# Fitting a nanobody to a helix-turn-helix domain

A tyrosine sits in a short loop between two helices, with acidic residues on either side and a leucine and an isoleucine nearby. This mix of oily and charged surface belongs to our target, the XRE-family helix-turn-helix domain of a DNA-binding transcriptional regulator from Romboutsia. The binder is a 124-residue nanobody.

Target sequence: MTKELRKLRTDFDYTQSDLAELLGLKQTSSYSRKENGKVAFSIEEVKKLKQIFKLSTEDVVKIFLN

Starting nanobody: QVQLVESVGGLVQPGDSLRLSCAASGPNAVLFAMAWFRQVPGKEREFVSHIINRRDTKYADSVEGRFTISRDSAKRTVYLQMNTLAPEDTAAYYCAATKEPGEITPSESSFDSWGQGTLVTVSS

In silico complex, binder last:
């Protein structure tokens, strides 16, 4: 999960601060902890990430459910 | 809401090119998607192009191949490069944006922030 999310974020030219803002998180560290696997993403955050990174349903399963 | 400000448009001749820009300002100006719409007086506002992130682009059939949408790396500014302009491209051009991730369609309803519009006139 962590490695895949970092690659996606950098491929789309986002900073962690950008994603915190797009997900409605108040602090960049809140996103960083989730990307590093310390805190889980909510279902709503996963739905937003699906749209942000143009993920297929299969990609979501591979990244977040394995 | 973010404030969107379009560049000054202009008067050009058929075949000319013009580049429009639209900058977002204010707090929380990271935008999920940005778009251009246009309106000929007496007609409904119509979709021109949108961009999601920096690279997921869509164009109206009437402008595809002639217009290019892009955005800066900070994702606060969208550009519209308009090549091979024709009199039918004369319109007020509006910048639009949304910061909420979601499905983006070629519809005004996908966007919640709008600029004031800028006039582009293509004379003969």
């Amino acid at each position: 999960m962590t490695k895949e999310l970092r690659k996606l974020r950098t491929d789309f030219d986002y900073t962690q601060s950008d994603l915190a803002e797009l997900l409605g998180l108040k602090q960049t560290s809140s996103y960083s902890r989730k990307e590093n696997g310390k805190v889980a993403f909510s279902i709503e955050e996963v739905k937003k990430l699906k749209q942000i990174f143009k993920l297929s349903t299969e990609d979501v399963v591979k990244i977040f459910l394995n | 809401q973010v404030q969107l400000v379009e560049s000054v448009g202009g008067l050009v001749q058929p075949g000319d090119s013009l580049r429009l820009s639209c900058a977002a300002s204010g707090p929380n100006a990271v935008l999920f998607a940005m778009a251009w719409f246009r309106q000929v007086p007496g007609k409904e506002r119509e979709f021109v192009s949108h961009i999601i992130n920096r690279r997921d682009t869509k164009y109206a059939d009437s402008v595809e191949g002639r217009f290019t949408i892009s955005r800066d790396s900070a994702k606060r500014t969208v550009y519209l490069q308009m090549n091979t302009l024709a009199p039918e491209d004369t319109a007020a051009y509006y910048c639009a944006a949304t910061k909420e991730p979601g499905e983006i369609t070629p519809s005004e309803s996908s966007f919640d922030s709008w600029g004031q519009g800028t006039l582009v006139t293509v004379s003969s």

Numbering runs sequentially along each chain, without an antibody scheme. All structures and binding effects here are computed, and would need confirming in the lab.

The tyrosine is the target's Y14. At the start, the nanobody's CDR1 loop rests on the target's D18, E21, L22, Q51 and I52. CDR2 reaches the stretch from D11 to Y14, along with I52 and K54, while CDR3 meets L22, K48 and I52. Every swap is in the nanobody, and each variant is built on and compared with the reference, the best design up to that point.

## 1. V30I + N53G + G102T

V30 in CDR1 lies against the target's D18, E21 and L22. N53 in CDR2 rests on the target's F12 and hydrogen-bonds to Y14 and the backbone of I52. G102 in CDR3 only grazes the target's Q51.

The variant is predicted to bind better and becomes the reference. I30 keeps valine's partners, reaches Y14 as well, and makes a backbone hydrogen bond to E21. G53 gives up the asparagine's bonds and just brushes Y14, while T102 still skims Q51. Isoleucine's extra carbon may fill the hydrophobic space better, but the three swaps arrive together and none can claim the gain.

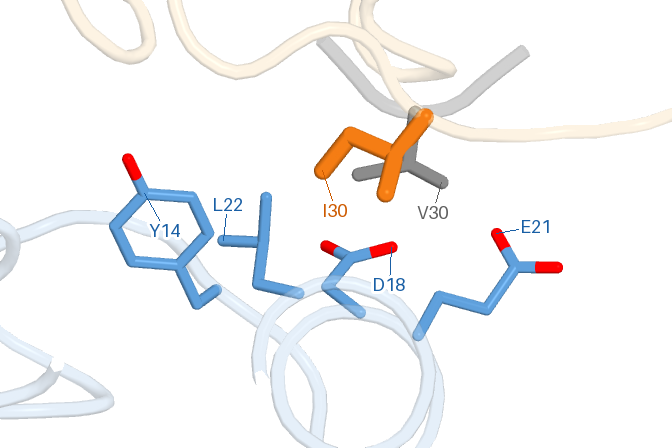
V30I beside the target's Y14, D18, E21 and L22, with the old side chain gray, the new one orange and target residues blue. Throughout, dashed lines are the polar contacts of just the one model drawn; only those that persist from model to model count as bonds in the text.

## 2. N28R + I30V + T102P

N28 in CDR1 lightly touches the target's E21, I30 covers Y14, D18, E21 and L22, and T102 sits at the edge of Q51.

Predicted binding is far weaker, and the model finds no reliable pose. Valine trims the contact surface, proline restricts the CDR3 backbone, and arginine adds bulk and charge. The starting design docks with valine at 30, so that swap seems an incomplete explanation.

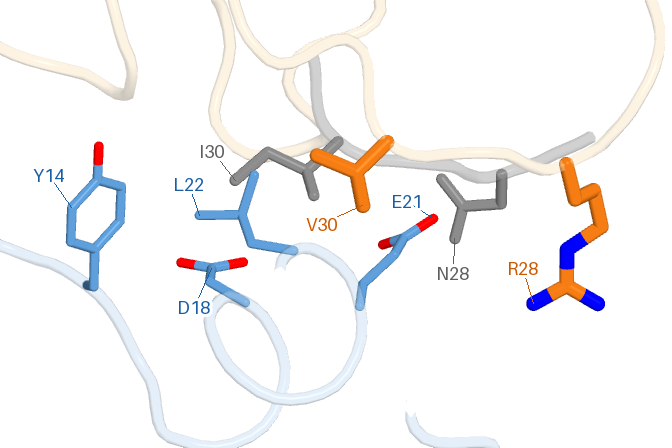
I30V and N28R, shown with the target's Y14, D18, E21 and L22.

## 3. G53F

G53 in CDR2 has no side chain and makes only glancing contact with the target's Y14.

Phenylalanine here is predicted to weaken binding. The ring does find partners in the target's Y14, D18 and L22, but the nanobody's I30 loses Y14. Its R54 also trades a salt bridge with D13 for one with D18 and a hydrogen bond to D13's backbone. The ring probably competes for surface that I30 already covers, so its new contacts come at a neighbor's expense.

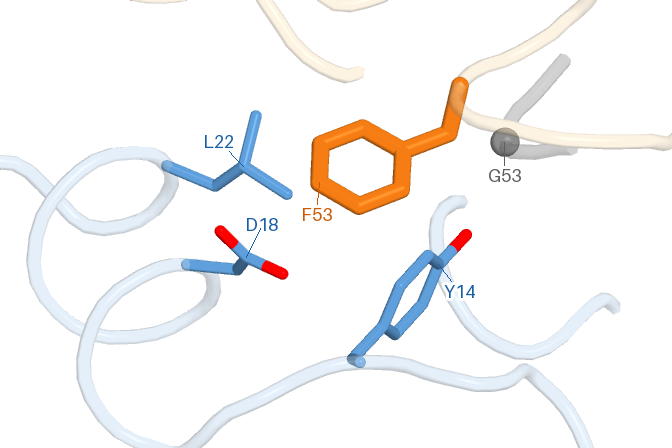
G53F with the target's Y14, D18 and L22.

## 4. I30N

I30 lies across the target's Y14 and the helix face formed by D18, E21 and L22.

With asparagine, the nanobody is much less likely to bind, by the model, and has no dependable placement. The two side chains are close in size, which points to polarity as the problem. Although D18 and E21 are charged, the surface here probably acts as a hydrophobic one, built from their carbon stems, the leucine and the tyrosine ring.

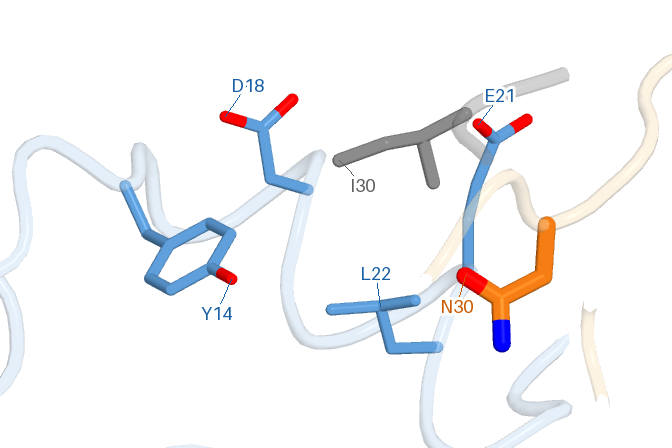
I30N laid onto the reference pose, near the target's Y14, D18, E21 and L22.

## 5. G53P

Back in CDR2, proline replaces the glycine that brushes the target's Y14.

The result is far inferior by the score, with no convincing complex. Glycine allows a wide range of backbone angles, whereas proline locks one of them and removes a backbone hydrogen-bond donor. CDR2 may be unable to hold its shape under that constraint.

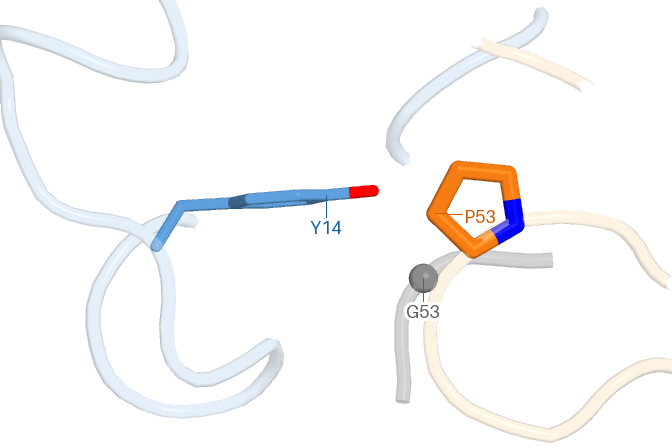
G53P next to the target's Y14.

## 6. G53V

The same glycine, in faint contact with the target's Y14, now becomes valine.

This variant is predicted to bind much worse, and its pose is uncertain. Size alone cannot be the reason, since both the original asparagine and the larger phenylalanine allow docking. Valine branches right beside the backbone, which may crowd the loop or disfavor its conformation.

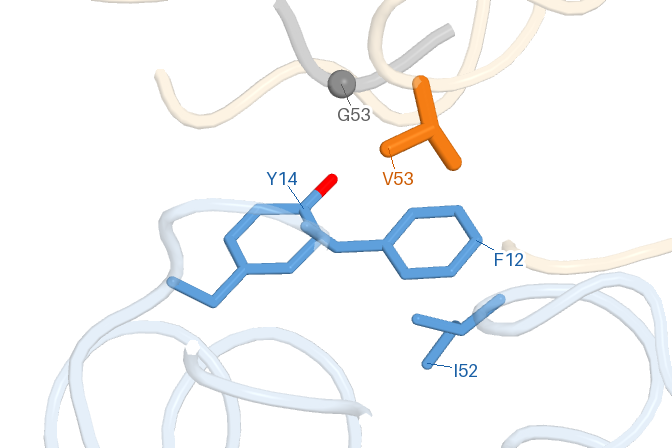
G53V with the target's F12, Y14 and I52.

## 7. L31Q

L31 sits in CDR1 between I30 and F32, and has no lasting contact with the target.

Glutamine is predicted to strengthen binding, making this the new reference. Q31 itself only grazes the target's L22. Elsewhere, the nanobody's framework residue R76 gains a salt bridge with E21, while I30 loses its packing with Y14 and P101 with L22. A polar side chain may suit this spot better and let the loop settle differently, though such mixed changes do not clearly explain the gain.

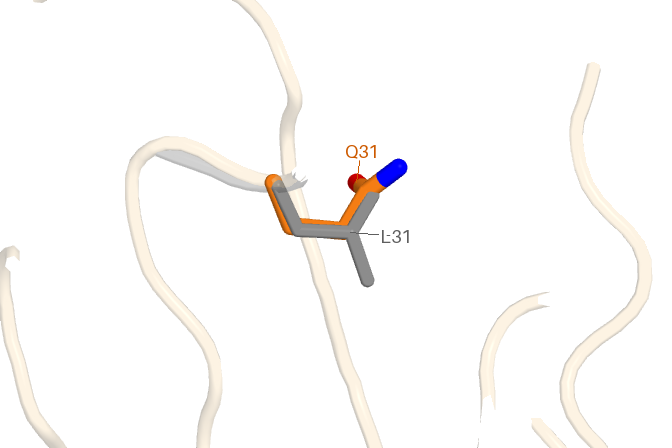
L31Q, with no target residue near enough to be drawn.

## 8. E100D

E100 in CDR3 forms a salt bridge with the target's K48 in the starting design, but only just reaches it in the reference.

Predicted binding is much weaker with aspartate. D100 holds no steady contact with the target, although the nanobody's N28 now settles against E21. The charge is unchanged and the side chain is one carbon shorter, so lost reach is the likely cause. Still, the penalty is large for so light a contact.

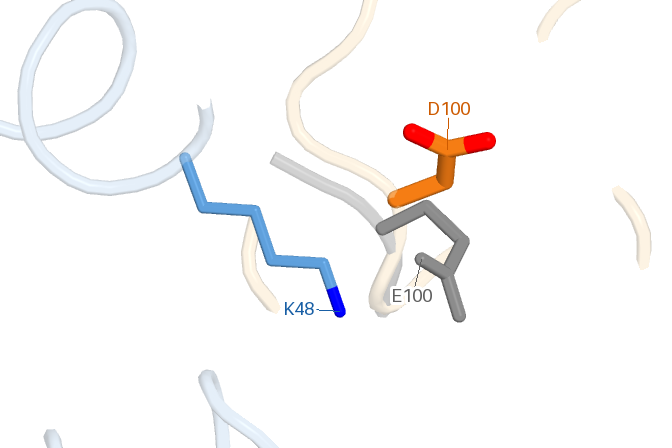
E100D and the target's K48.

## 9. F32T

F32 in CDR1 presses its ring against Q51 and I52, at the end of a target helix.

Threonine makes binding far less likely, by the model, which can no longer place the nanobody with confidence. A small, partly polar side chain cannot cover what a phenyl ring does, and probably leaves a gap over the hydrophobic I52.

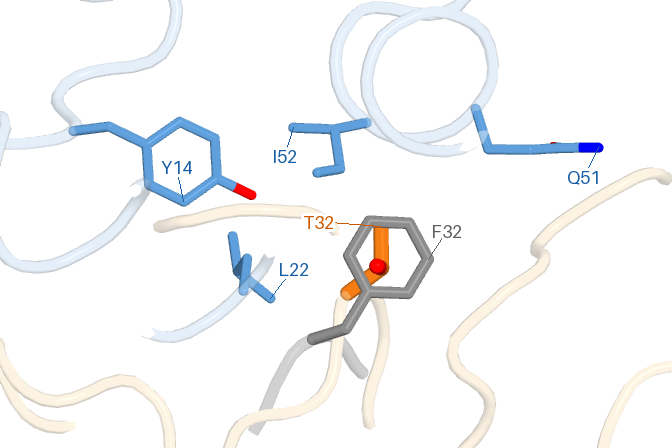
F32T among the target's Y14, L22, Q51 and I52.

## 10. I30L

In the present reference, I30 rests on the target's D18, E21 and L22.

Leucine leaves predicted binding about the same, so the reference keeps isoleucine. L30 meets the same partners and makes a backbone hydrogen bond to E21, and the nanobody's N28 moves against E21 too. Set beside the asparagine result, this suggests that hydrophobic character matters more at 30 than the exact branching.

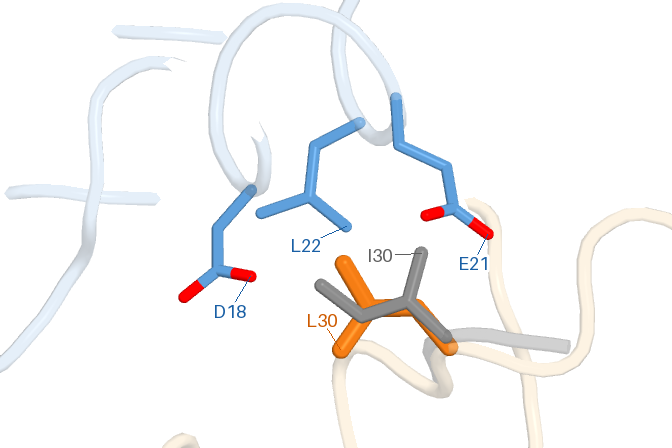
I30L against the target's D18, E21 and L22.

## 11. P27V + F32Y + D56G

P27 in CDR1 stays clear of the target, F32 covers its Q51 and I52, and D56 in CDR2 forms a salt bridge with its K54.

Together, these swaps are predicted to weaken binding sharply. V27 stays out of contact, Y32 keeps I52 but loses Q51, and G56 cannot make the salt bridge. The nanobody's I30 also slips off L22. Both the hydrophobic packing and a charge pair suffer, and this variant cannot tell us which costs more.

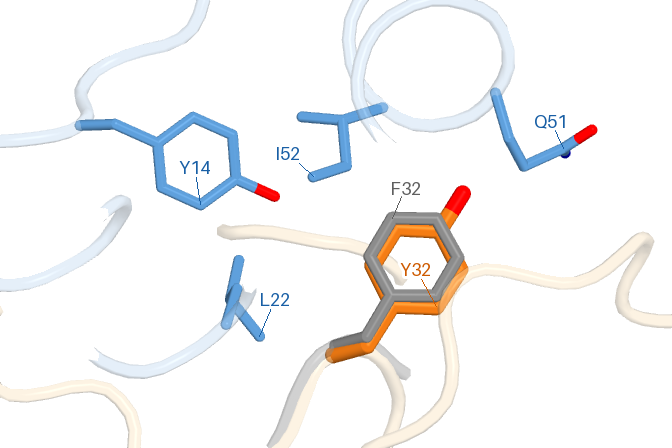
The F32Y swap of this triple variant, with the target's Y14, L22, Q51 and I52.

## 12. F32Y

Here the swap comes alone, adding only a hydroxyl to the ring that lies on the target's Q51 and I52.

The nanobody is predicted to bind far worse, with no trustworthy pose. The hydroxyl may lack room or a hydrogen-bond partner in a snug, oily space. This swap is enough for a large loss, although it is unclear why the previous variant keeps a pose while carrying it.

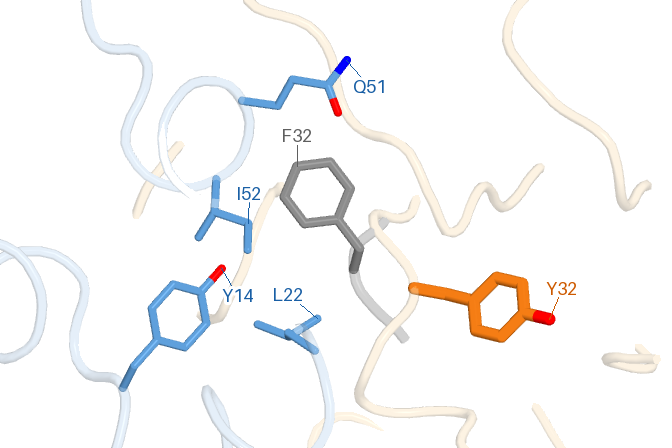
F32Y alone, with the target's Y14, L22, Q51 and I52.

## 13. G53P + P101K + T102G

G53 brushes the target's Y14. In CDR3, P101 nestles against the target's K48 and I52, and T102 skims Q51.

By the score, this combination is far inferior, and no clear docking emerges. G53P causes a similar loss by itself, so we learn little about the other swaps. Lysine at 101 would put a positive charge near the target's K48 and give up proline's compact ring, but that cost is not isolated here.

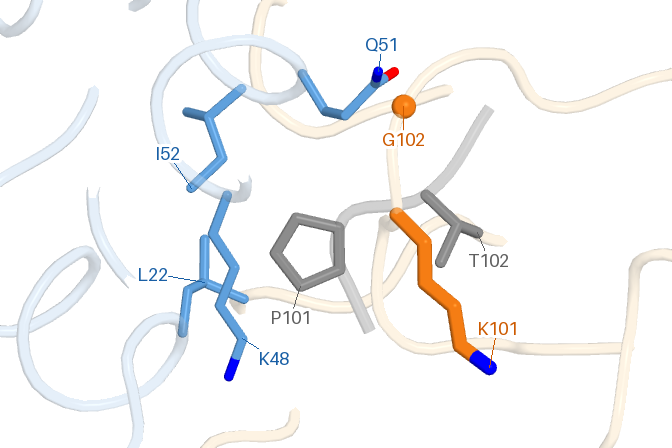
P101K and T102G laid onto the reference pose, near the target's L22, K48, Q51 and I52.

## 14. P27I + A29Y + I30L

All three swaps fall in CDR1. P27 has no steady partner, A29 grazes the target's E21, and I30 lies on D18, E21 and L22.

Predicted binding is much weaker, and the pose becomes unreliable. Since I30L alone is neutral, suspicion falls on the other two swaps or on the combination. Removing proline may loosen the loop, and tyrosine may be too bulky for alanine's place.

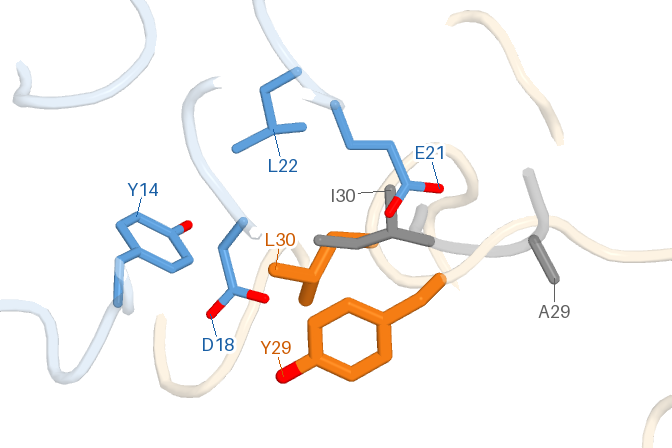
I30L and A29Y with the target's Y14, D18, E21 and L22.

## 15. F32R

Arginine replaces the phenyl ring that sits on the target's Q51 and I52.

This design is far less likely to bind, by the model, and finds no settled position. Arginine is large, but it is also flexible and charged, and burying it near I52 is probably costly. Threonine, tyrosine and arginine all bring a polar group to position 32, which suggests that it needs a fully nonpolar side chain.

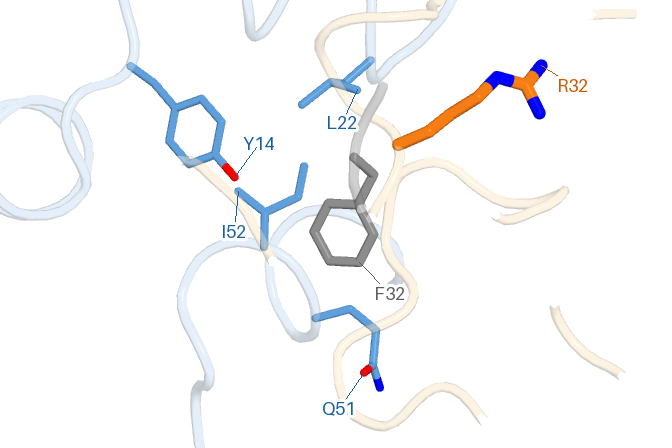
F32R laid onto the reference pose, among the target's Y14, L22, Q51 and I52.

## 16. R55D

R55 in CDR2 makes only light contact with the target's acidic D11 and D13.

Reversing its charge is predicted to strengthen binding, and the variant becomes the reference. D55 has no steady contact with the target. Elsewhere in the nanobody, R54 hydrogen-bonds to the backbone of D11, I30 regains Y14, and N28 rests on E21. The framework salt bridges from K75 to D18 and from R76 to E21 are lost.

Charge alone would favor arginine beside these aspartates. The benefit is probably indirect, perhaps a small shift of the nanobody that improves CDR1 packing.

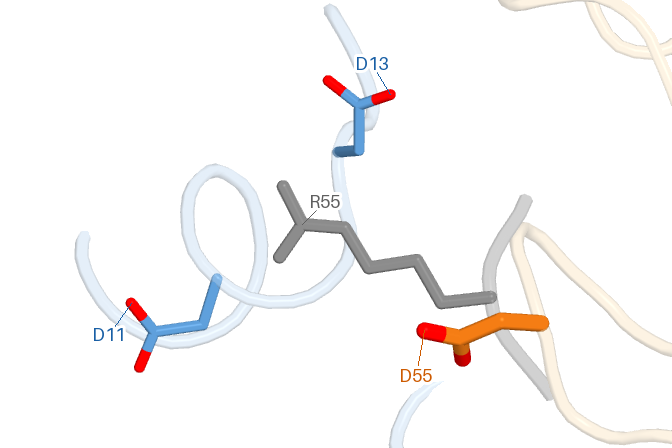
R55D near the target's D11 and D13.

## 17. Q31H + G53D + K99Y

Q31 grazes the target's L22, and G53 its Y14. K99 in CDR3 lies along the target's E21 and forms a salt bridge with it.

The variant is predicted to bind much worse, with no credible pose, so the reference stands. Tyrosine cannot replace the charge pair with E21, and aspartate at 53 brings a negative charge toward a partly hydrophobic, already acidic surface. Either could hurt, as could the histidine, and their effects cannot be separated.

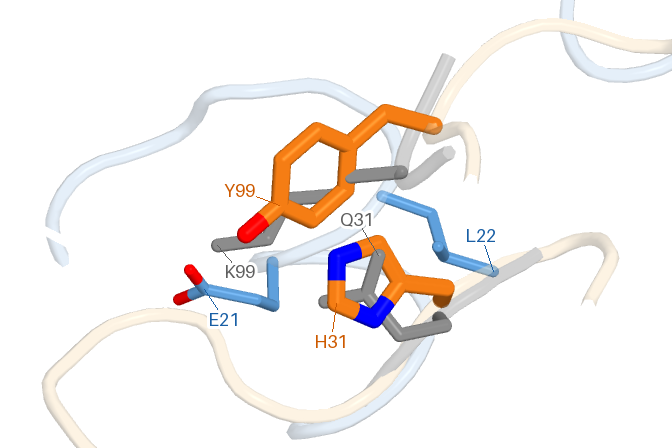
K99Y and Q31H laid onto the reference pose, with the target's E21 and L22.

## The resulting design

The best design overall is variant 16, which carries V30I + L31Q + N53G + R55D + G102T. Its predicted binding is far stronger than that of the starting nanobody, and the model is confident in its interface.

Final nanobody: QVQLVESVGGLVQPGDSLRLSCAASGPNAIQFAMAWFRQVPGKEREFVSHIIGRDDTKYADSVEGRFTISRDSAKRTVYLQMNTLAPEDTAAYYCAATKEPTEITPSESSFDSWGQGTLVTVSS

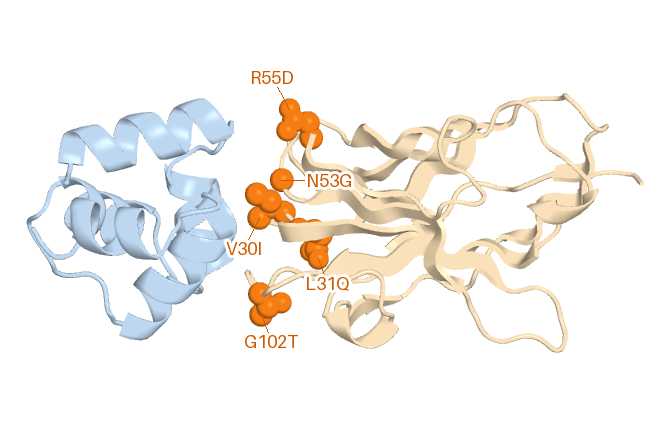
The final complex, with the target pale blue, the nanobody pale orange and the side chains that differ from the start as orange spheres.

## What this target wants

The predictions favor a hydrophobic center. The nanobody's position 30 suits isoleucine or leucine, with I30 covering the target's Y14, D18, E21 and L22. Position 32 favors phenylalanine against Q51 and I52, and even an added hydroxyl is penalized. P101 completes the patch on L22, K48 and I52, though it is never varied alone.

Around that center, the favored design pairs opposite charges: its K99 with the target's E21, E100 with K48, D56 with K54, and framework K75 with D13. Only E100 is tested alone, and there the longer acid is preferred. At positions 31 and 55, the model prefers glutamine and aspartate, which have little or no direct contact.

The predictions argue against polar side chains at 30 or 32, a shorter acid at 100, and replacing glycine at 53 with proline, valine or phenylalanine. Extra contacts at one position deserve caution when they displace a neighbor that already fits.